# Reading a minibinder interface on an EVE domain protein

The target is an EVE domain-containing protein from the archaeon Vulcanisaeta sp., and the binder is a helical miniprotein of 70 residues.

Target sequence: MALDIPERSWIVAVTEDNYGVCIRNGIIGMKYRGLASKVNIGDGIIFYIKGRMELRDLWKIKGRWVGQDKPLWPDEVKEKSIIYKYRAEIEPLVRGVTKVEKLINELSFIKNKGKWSIYFIGELANLRRPIPRDDVKKIILRMRGEMNE

Starting binder: GLTPAEQLREAIEEFAEKYEKAKDDDEKVEILVDSADEVEEKLGEDTYVSFMEWLVEAARTDDFIRHMLN

Modelled complex:
């Protein structure tokens, strides 16, 4: 694999609709400064699609977190409010999709295999700690269809 | 020593005391993250999973926690 995987990567849970806005605009949003501050320029982002149990893409944080005052994501536009107050630019490194269920036994950060879903519930579970680089490699191989049977 | 259930209860009580005193949502986030980290590091993975499951139940009556787990 010729891809230079970031030293630190994070899973970020999003709805499918908001994911679409993220990838179309090259941005990611967060609600709280305390979580945004953990994620630095050069860090990787893998999207977890709520309700589909899918991991999609690897992106890299390209710009610093800045405050925003205009709605952008579908839920913000509908509510006419700012929900994701902190926004950063991202650039794609890998595009692809894989189901979490195919990776449960392979990912080291899923330490309790019988309760794997607890590791994907919301920002609290996802943004406490970056995921190990070896886990990122396994995810990327699945996304690209490069894991042989 | 304390049983795992007693350890979990103490962790929940410590979290709740700090959480009740939080002044804004950013402080609530810090308390949630720090409490989850502390449980995992000091009390182990099984107790961490139980703590997170308790948070799922707490989300039924606390909108902020529900938002953090959604």
């Amino acid at each position: 694999m010729a891809l230079d995987i970031p030293e630190r990567s994070w899973i970020v849970a999003v709805t499918e609709d908001n994911y679409g806005v993220c990838i179309r605009n090259g941005i990611i949003g967060m609600k709280y400064r305390g979580l945004a501050s953990k994620v630095n320029i050069g860090d990787g982002i893998i999207f977890y699609i709520k309700g589909r149990m899918e991991l999609r893409d690897l992106w890299k944080i390209k710009g610093r977190w800045v405050g925003q005052d205009k709605p952008l994501w579908p839920d913000e536009v509908k509510e006419k409010s700012i929900i994701y107050k902190y926004r950063a630019e991202i650039e794609p490194l890998v595009r692809g999709v894989t189901k979490v269920e195919k990776l449960i036994n392979e990912l080291s950060f899923i330490k309790n295999k019988g309760k794997w879903s607890i590791y994907f519930i919301g920002e609290l579970a996802n943004l406490r700690r970056p995921i190990p680089r070896d886990d990122v490699k396994k995810i990327i191989l699945r996304m690209r269809g490069e894991m042989n049977e | 020593g304390l049983t795992p259930a007693e350890q979990l209860r103490e962790a929940i009580e410590e979290f709740a005391e700090k959480y009740e005193k939080a002044k804004d949502d950013d402080e609530k986030v810090e308390i949630l993250v720090d409490s989850a980290d502390e449980v995992e590091e000091k009390l182990g993975e099984d107790t961490y999973v139980s703590f997170m499951e308790w948070l799922v139940e707490a989300a039924r009556t606390d909108d902020f926690i529900r938002h953090m787990l959604n």

The site on the target combines greasy and aromatic residues (Y32, L35, I118, Y119, I121, L124) with positively charged ones (R33, K111, K115, R128, R129). The binder meets it with helices 2, 3 and 4.

No experiment backs what follows: every structure is computed, and every binding outcome is a prediction. Each trial mutates the best binder so far, called the parent, and is compared with it.

## Trial 1: Y to H at position 48, E to K at position 53

Do these mutations make the modelled complex less stable?

Result: Yes, it becomes less stable.

Both sit in helix 3. Binder H48 keeps tyrosine's hydrogen bond to the target's R128 but no longer packs against it. Binder E53 forms a salt bridge with the target's K115, whereas K53 puts two positive charges together. Either change could be costly, and the starting design remains the parent.

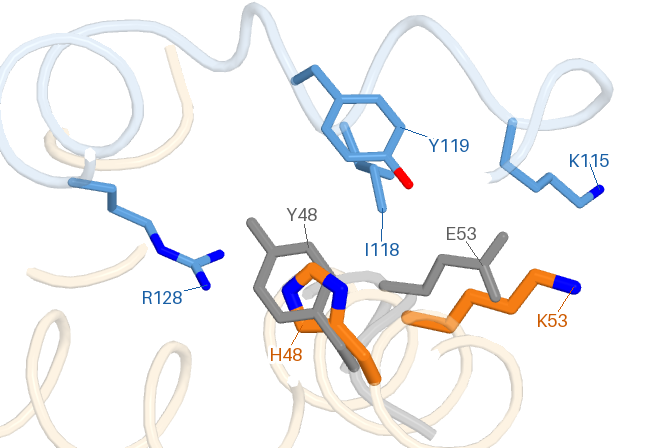
Y to H at position 48 and E to K at position 53, with old side chains in gray, new ones in orange, and target K115, Y119 and R128 in blue. Only one of the repeated predictions is pictured each time, with dashes for its possible hydrogen bonds; only those that persist from model to model count as bonds in the text.

## Trial 2: V to M at position 33, N to Q at position 70

Assume both are introduced. Is binding predicted to drop?

Result: No, it is predicted to rise.

Binder V33, in helix 2, only grazes the target. The longer, flexible methionine settles against the target's K38, L124, L127 and R128. At the binder's tail, Q70 makes only glancing contact, as asparagine does. The new packing is the likelier explanation, though the mutations are not tested separately. Both carry forward into the new parent.

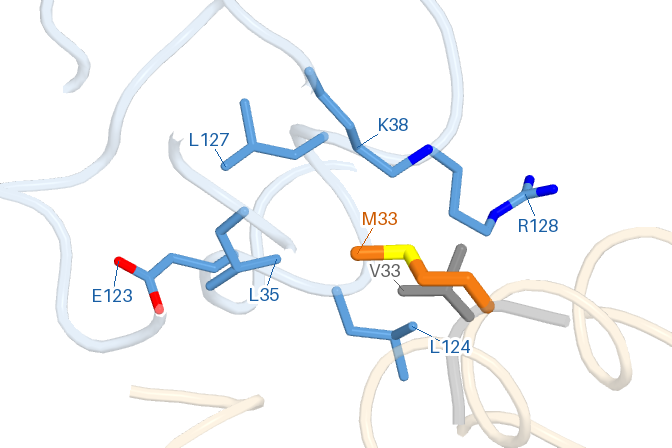
V to M at position 33, with target K38, L124, L127 and R128.

## Trial 3: L to M at position 32, M to S at position 68

True or false: this pair weakens predicted binding.

Result: True, it becomes weaker.

Binder position 32 rests on the target's L124 with either side chain. In helix 4, M68 lies against the target's Y32, L35 and L124 and forms backbone hydrogen bonds with E123 and L124. Small, polar serine gives up that packing and those bonds, which probably explains the decline. The parent stays.

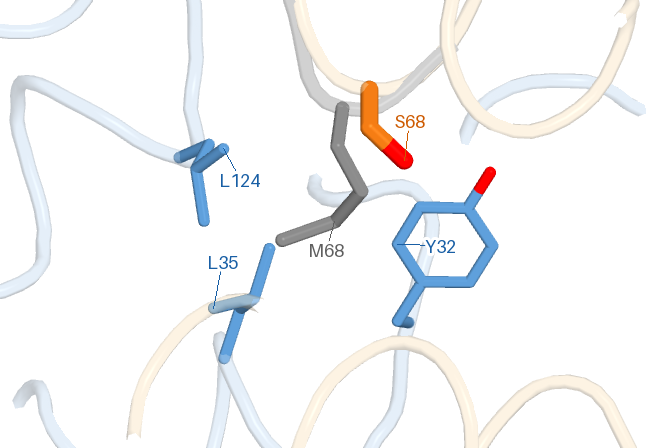
M to S at position 68, with target Y32, L35 and L124.

## Trial 4: D to Y at position 37, E to R at position 41

Could you say whether the binder is expected to attach better after these mutations?

Result: No, it is expected to attach less well.

These helix 2 acids form salt bridges, D37 with the target's R128 and E41 with its R129. The new tyrosine hardly reaches R128, and the new arginine finds no lasting partner. Removing negative charge beside two arginines is a plausible cause, and the pair is dropped.

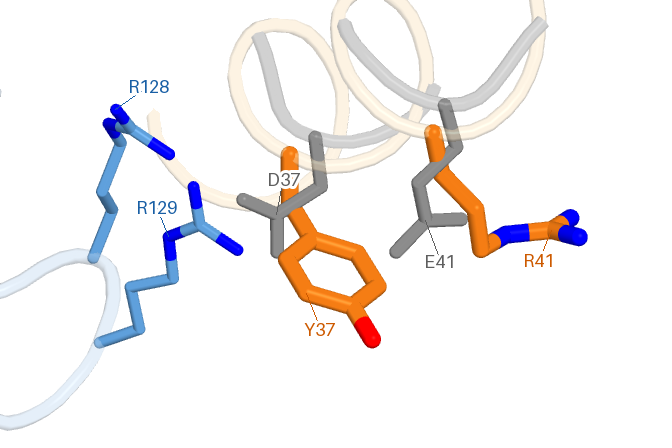
D to Y at position 37 and E to R at position 41, with target R128 and R129.

## Trial 5: E to I at position 45

Is predicted binding diminished in this variant?

Result: Yes, it is diminished.

Binder E45, in helix 3, leans on the target's K111 and Y119 and hydrogen-bonds to Y119. Isoleucine touches K111 and N112 instead, while binder M52 loses contact with the target's I121 and A125. A bulky, branched side chain may seat this helix less well. The parent is unchanged.

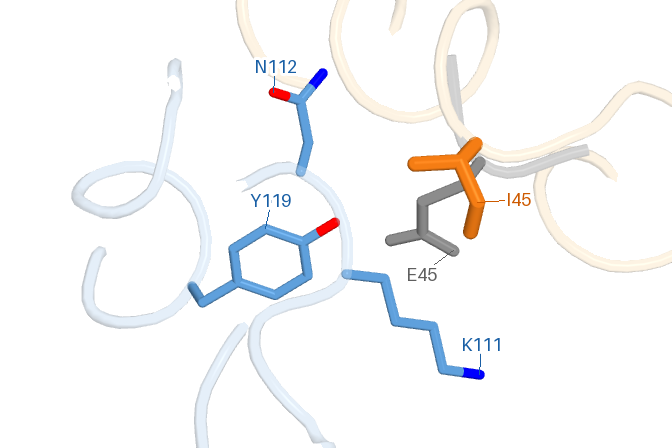
E to I at position 45, with target K111, N112 and Y119.

## Trial 6: M to K at position 68

How is predicted binding affected?

Result: Negatively, and by a wide margin.

Lysine still lies against the target's Y32 and L124 and even gains a salt bridge with E123. However, it loses methionine's contact with the target's L35 and the backbone hydrogen bond to L124. The new ion pair apparently cannot pay for placing a charge in a greasy patch. The parent keeps methionine.

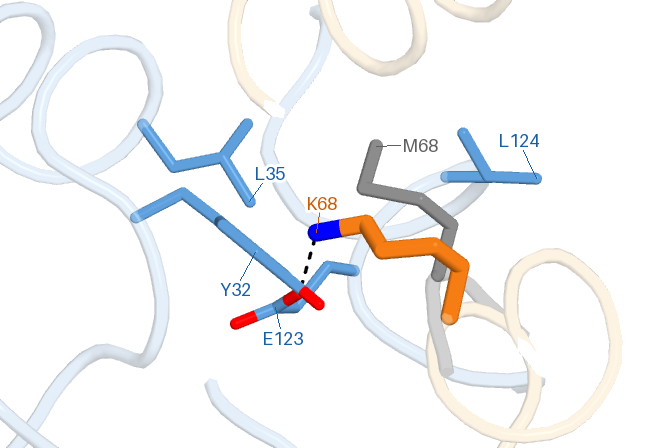
M to K at position 68, with target Y32, L35, E123 and L124.

## Trial 7: E to R at position 40

Does this mutation make the computed association less stable?

Result: Yes, it becomes less stable.

Binder E40, in helix 2, forms salt bridges with the target's K111 and R128. Arginine loses both and sits near the target's R129, and binder D37 also loses its bridge to R128. Repulsion in this positive region is a likely cause, and the mutation is discarded.

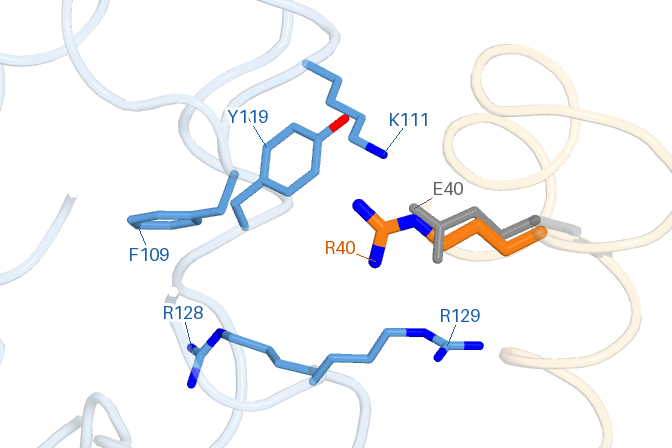
E to R at position 40, with target K111, R128 and R129.

## Trial 8: V to A at position 29, Q to N at position 70

Suppose both are made. Is binding predicted to drop?

Result: Yes, it is predicted to drop.

Binder V29, in helix 2, covers the target's Y32, G34 and L35, but alanine reaches only Y32. Position 70 returns to its original residue and stays loosely engaged. Thinner hydrophobic packing seems the likelier cause, although the tail may contribute. Neither mutation is kept.

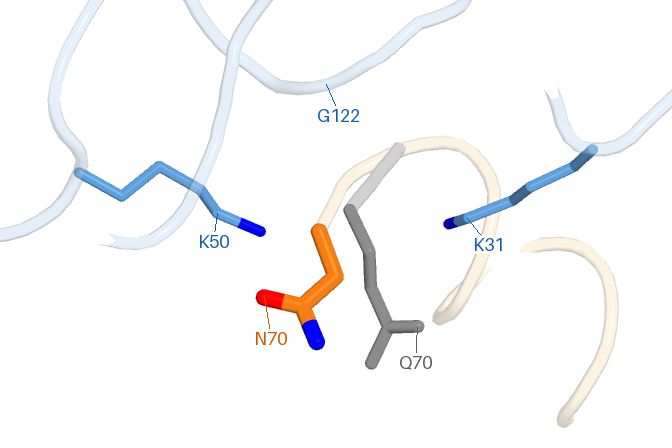
Q to N at position 70, with target K31, K50 and G122.

## Trial 9: E to G at position 40, E to D at position 45

True or false: these mutations make a weaker predicted binder.

Result: False, predicted binding barely shifts.

Binder D45 keeps glutamate's contacts with the target's K111 and Y119, hydrogen bond included. Glycine at binder position 40 gives up the salt bridges to the target's K111 and R128. Unless the mutations offset each other, those bridges are dispensable, which suggests that the added positive charge is the trouble in trial 7. The parent stands.

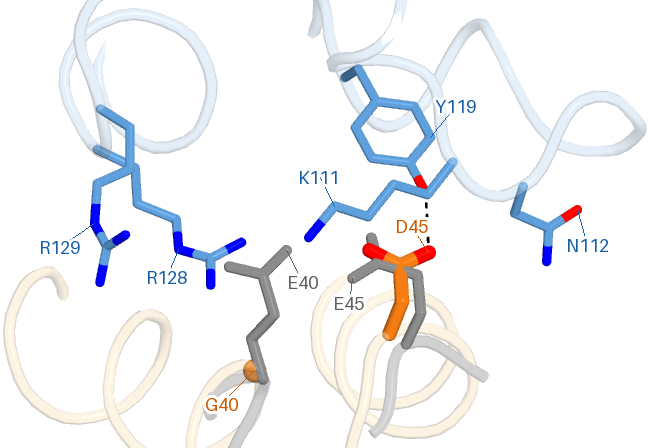
E to G at position 40 and E to D at position 45, with target K111, Y119 and R128.

## Trial 10: E to Q at position 45, L to V at position 55

Could you tell whether this variant is predicted to attach better than the parent?

Result: No, it is predicted to attach far less well.

Binder Q45 keeps the hydrogen bond to the target's Y119 but stops packing on its ring. Position 55, also in helix 3, only brushes the target's L124 with either residue. These modest changes do not explain so large a fall. Valine might disturb the binder's own helix or core, but that is a guess. Both mutations are dropped.

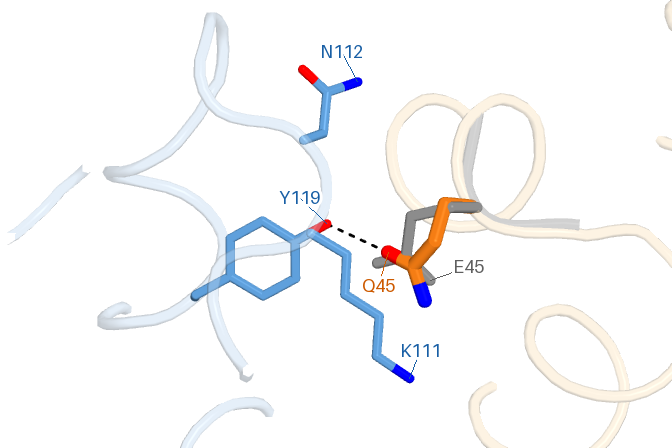
E to Q at position 45, with target K111, N112 and Y119.

## Trial 11: E to A at position 45

Is modelled binding diminished by this mutation?

Result: No, it is enhanced.

Alanine keeps contact with the target's K111 and gives up glutamate's packing and hydrogen bond with Y119. Binder Y48 now packs against Y119, while binder D37 and E40 pack against the target's R128 and K111, respectively. A small, helix-friendly residue may let its neighbours settle in, which would also fit isoleucine's poorer showing. This variant becomes the parent.

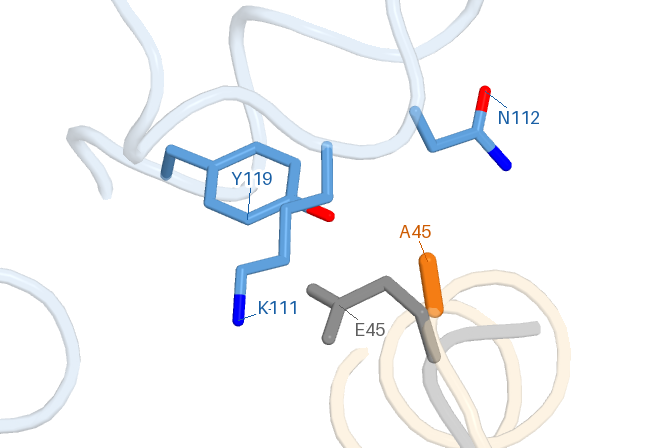
E to A at position 45, with target K111, N112 and Y119.

## Trial 12: E to H at position 40, D to N at position 46

What happens to predicted binding?

Result: Very little.

In this parent, binder E40 forms salt bridges with the target's R128 and R129. Histidine trades them for packing on Y119 and R128 and a hydrogen bond to Y119, while binder E41 picks up a bridge to R128. Binder N46, like aspartate, hydrogen-bonds to the target's N112. The exchanges seem to balance, and the parent stays.

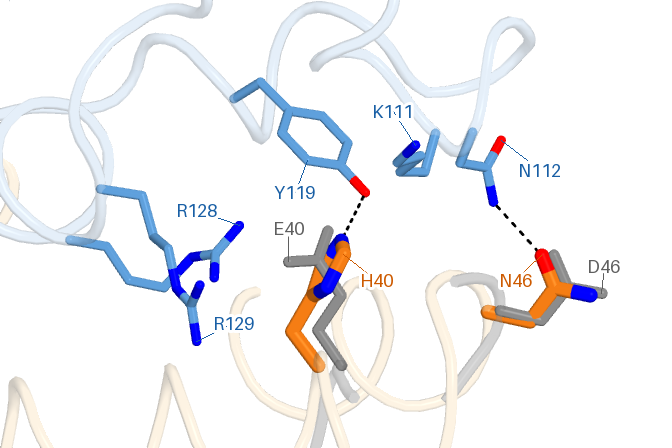
E to H at position 40 and D to N at position 46, with target N112, Y119, R128 and R129.

## Trial 13: M to Q at position 52

Does this swap make the predicted complex less stable?

Result: Yes, it becomes less stable.

Binder M52 extends from helix 3 onto the target's I118, I121, L124 and A125. Glutamine is similar in length but retains only I118, and binder M68 also slips off L124. A polar amide appears to suit this hydrophobic surface poorly, so methionine remains.

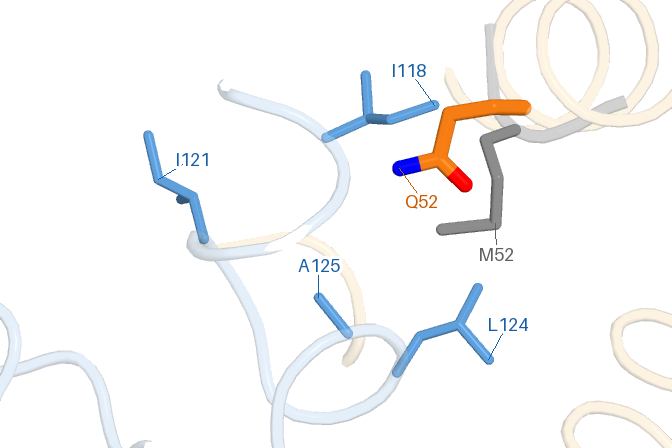
M to Q at position 52, with target I118, I121, L124 and A125.

## Trial 14: V to I at position 49, E to R at position 53

With both in place, is binding predicted to drop?

Result: Yes, it is predicted to drop.

Binder I49 keeps valine's contacts with the target's N112 and K115 and adds I118. Binder R53 replaces the salt bridge to K115 with a meeting of like charges. This echoes trial 1 and points to repulsion, although neither trial changes position 53 alone. The pair is not retained.

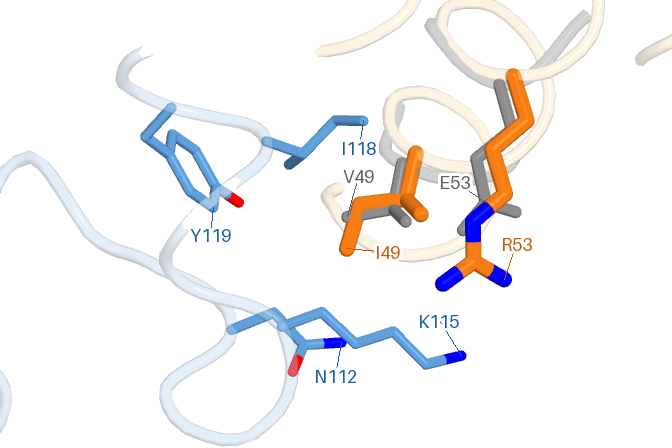
V to I at position 49 and E to R at position 53, with target N112, K115 and I118.

## Trial 15: L to Q at position 32

True or false: this mutation weakens computed binding.

Result: False, it stays about level.

In helix 2, glutamine rests on the target's L124 just as leucine does, and other contacts hold. The swap is also from greasy to polar, as at binder position 52, but this more limited contact seems to tolerate it. The parent keeps leucine.

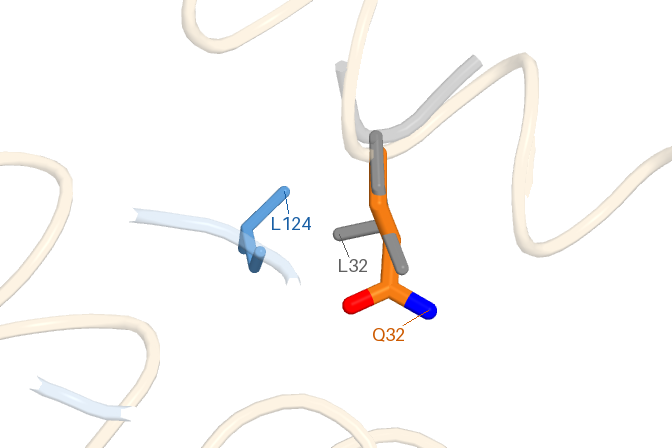
L to Q at position 32, with target L124.

## Trial 16: M to I at position 68

Could you say whether the binder should attach better, by prediction, after this mutation?

Result: No, it is predicted to attach less well.

Isoleucine preserves the packing on the target's Y32 and L124 and the backbone hydrogen bonds to E123 and L124. Like serine and lysine, though, it misses the target's L35. Hydrophobicity alone seems insufficient here, and methionine's unbranched reach probably matters. The parent is retained.

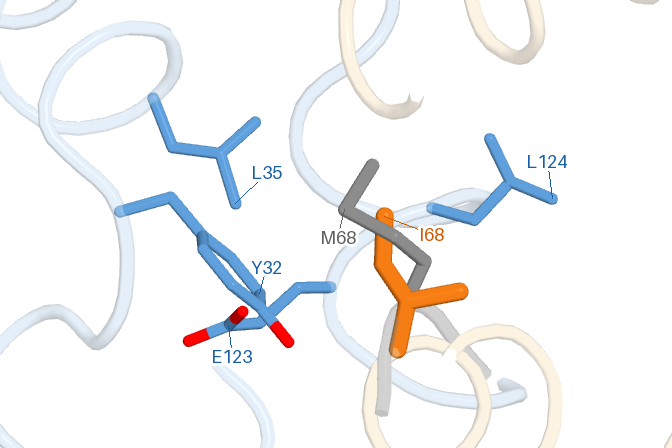
M to I at position 68, with target Y32, L35, E123 and L124.

## The final design

The best design comes from trial 11 and is predicted to bind far better than the start, with a confidently modelled interface. It carries V to M at position 33, E to A at position 45 and N to Q at position 70.

Final binder: GLTPAEQLREAIEEFAEKYEKAKDDDEKVEILMDSADEVEEKLGADTYVSFMEWLVEAARTDDFIRHMLQ

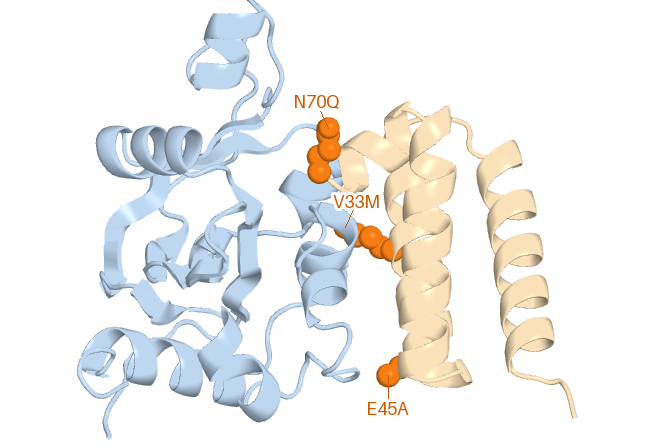
The whole final complex, with the target in pale blue, the binder in pale orange and side chains that differ from the start as orange spheres.

## What this target wants

The predictions favor long, flexible, nonpolar side chains over the target's hydrophobic patch around L124. Methionines at binder positions 52 and 68 have the clearest support, and M33 probably helps too. Binder V29 and Y48 look worth keeping for their packing, though each is changed only as part of a pair.

Around the target's lysines and arginines, the predictions favor keeping acids at binder positions 37, 41 and 53, again on evidence from paired mutations. Position 45 does best with a small alanine. Position 32 tolerates glutamine, and position 40 accepts glycine or histidine in the pairs tried.

They disfavor positive charge facing the target's K115, R128 or R129, isoleucine at binder position 45, polar replacements at 52 or 68, and branching at 68.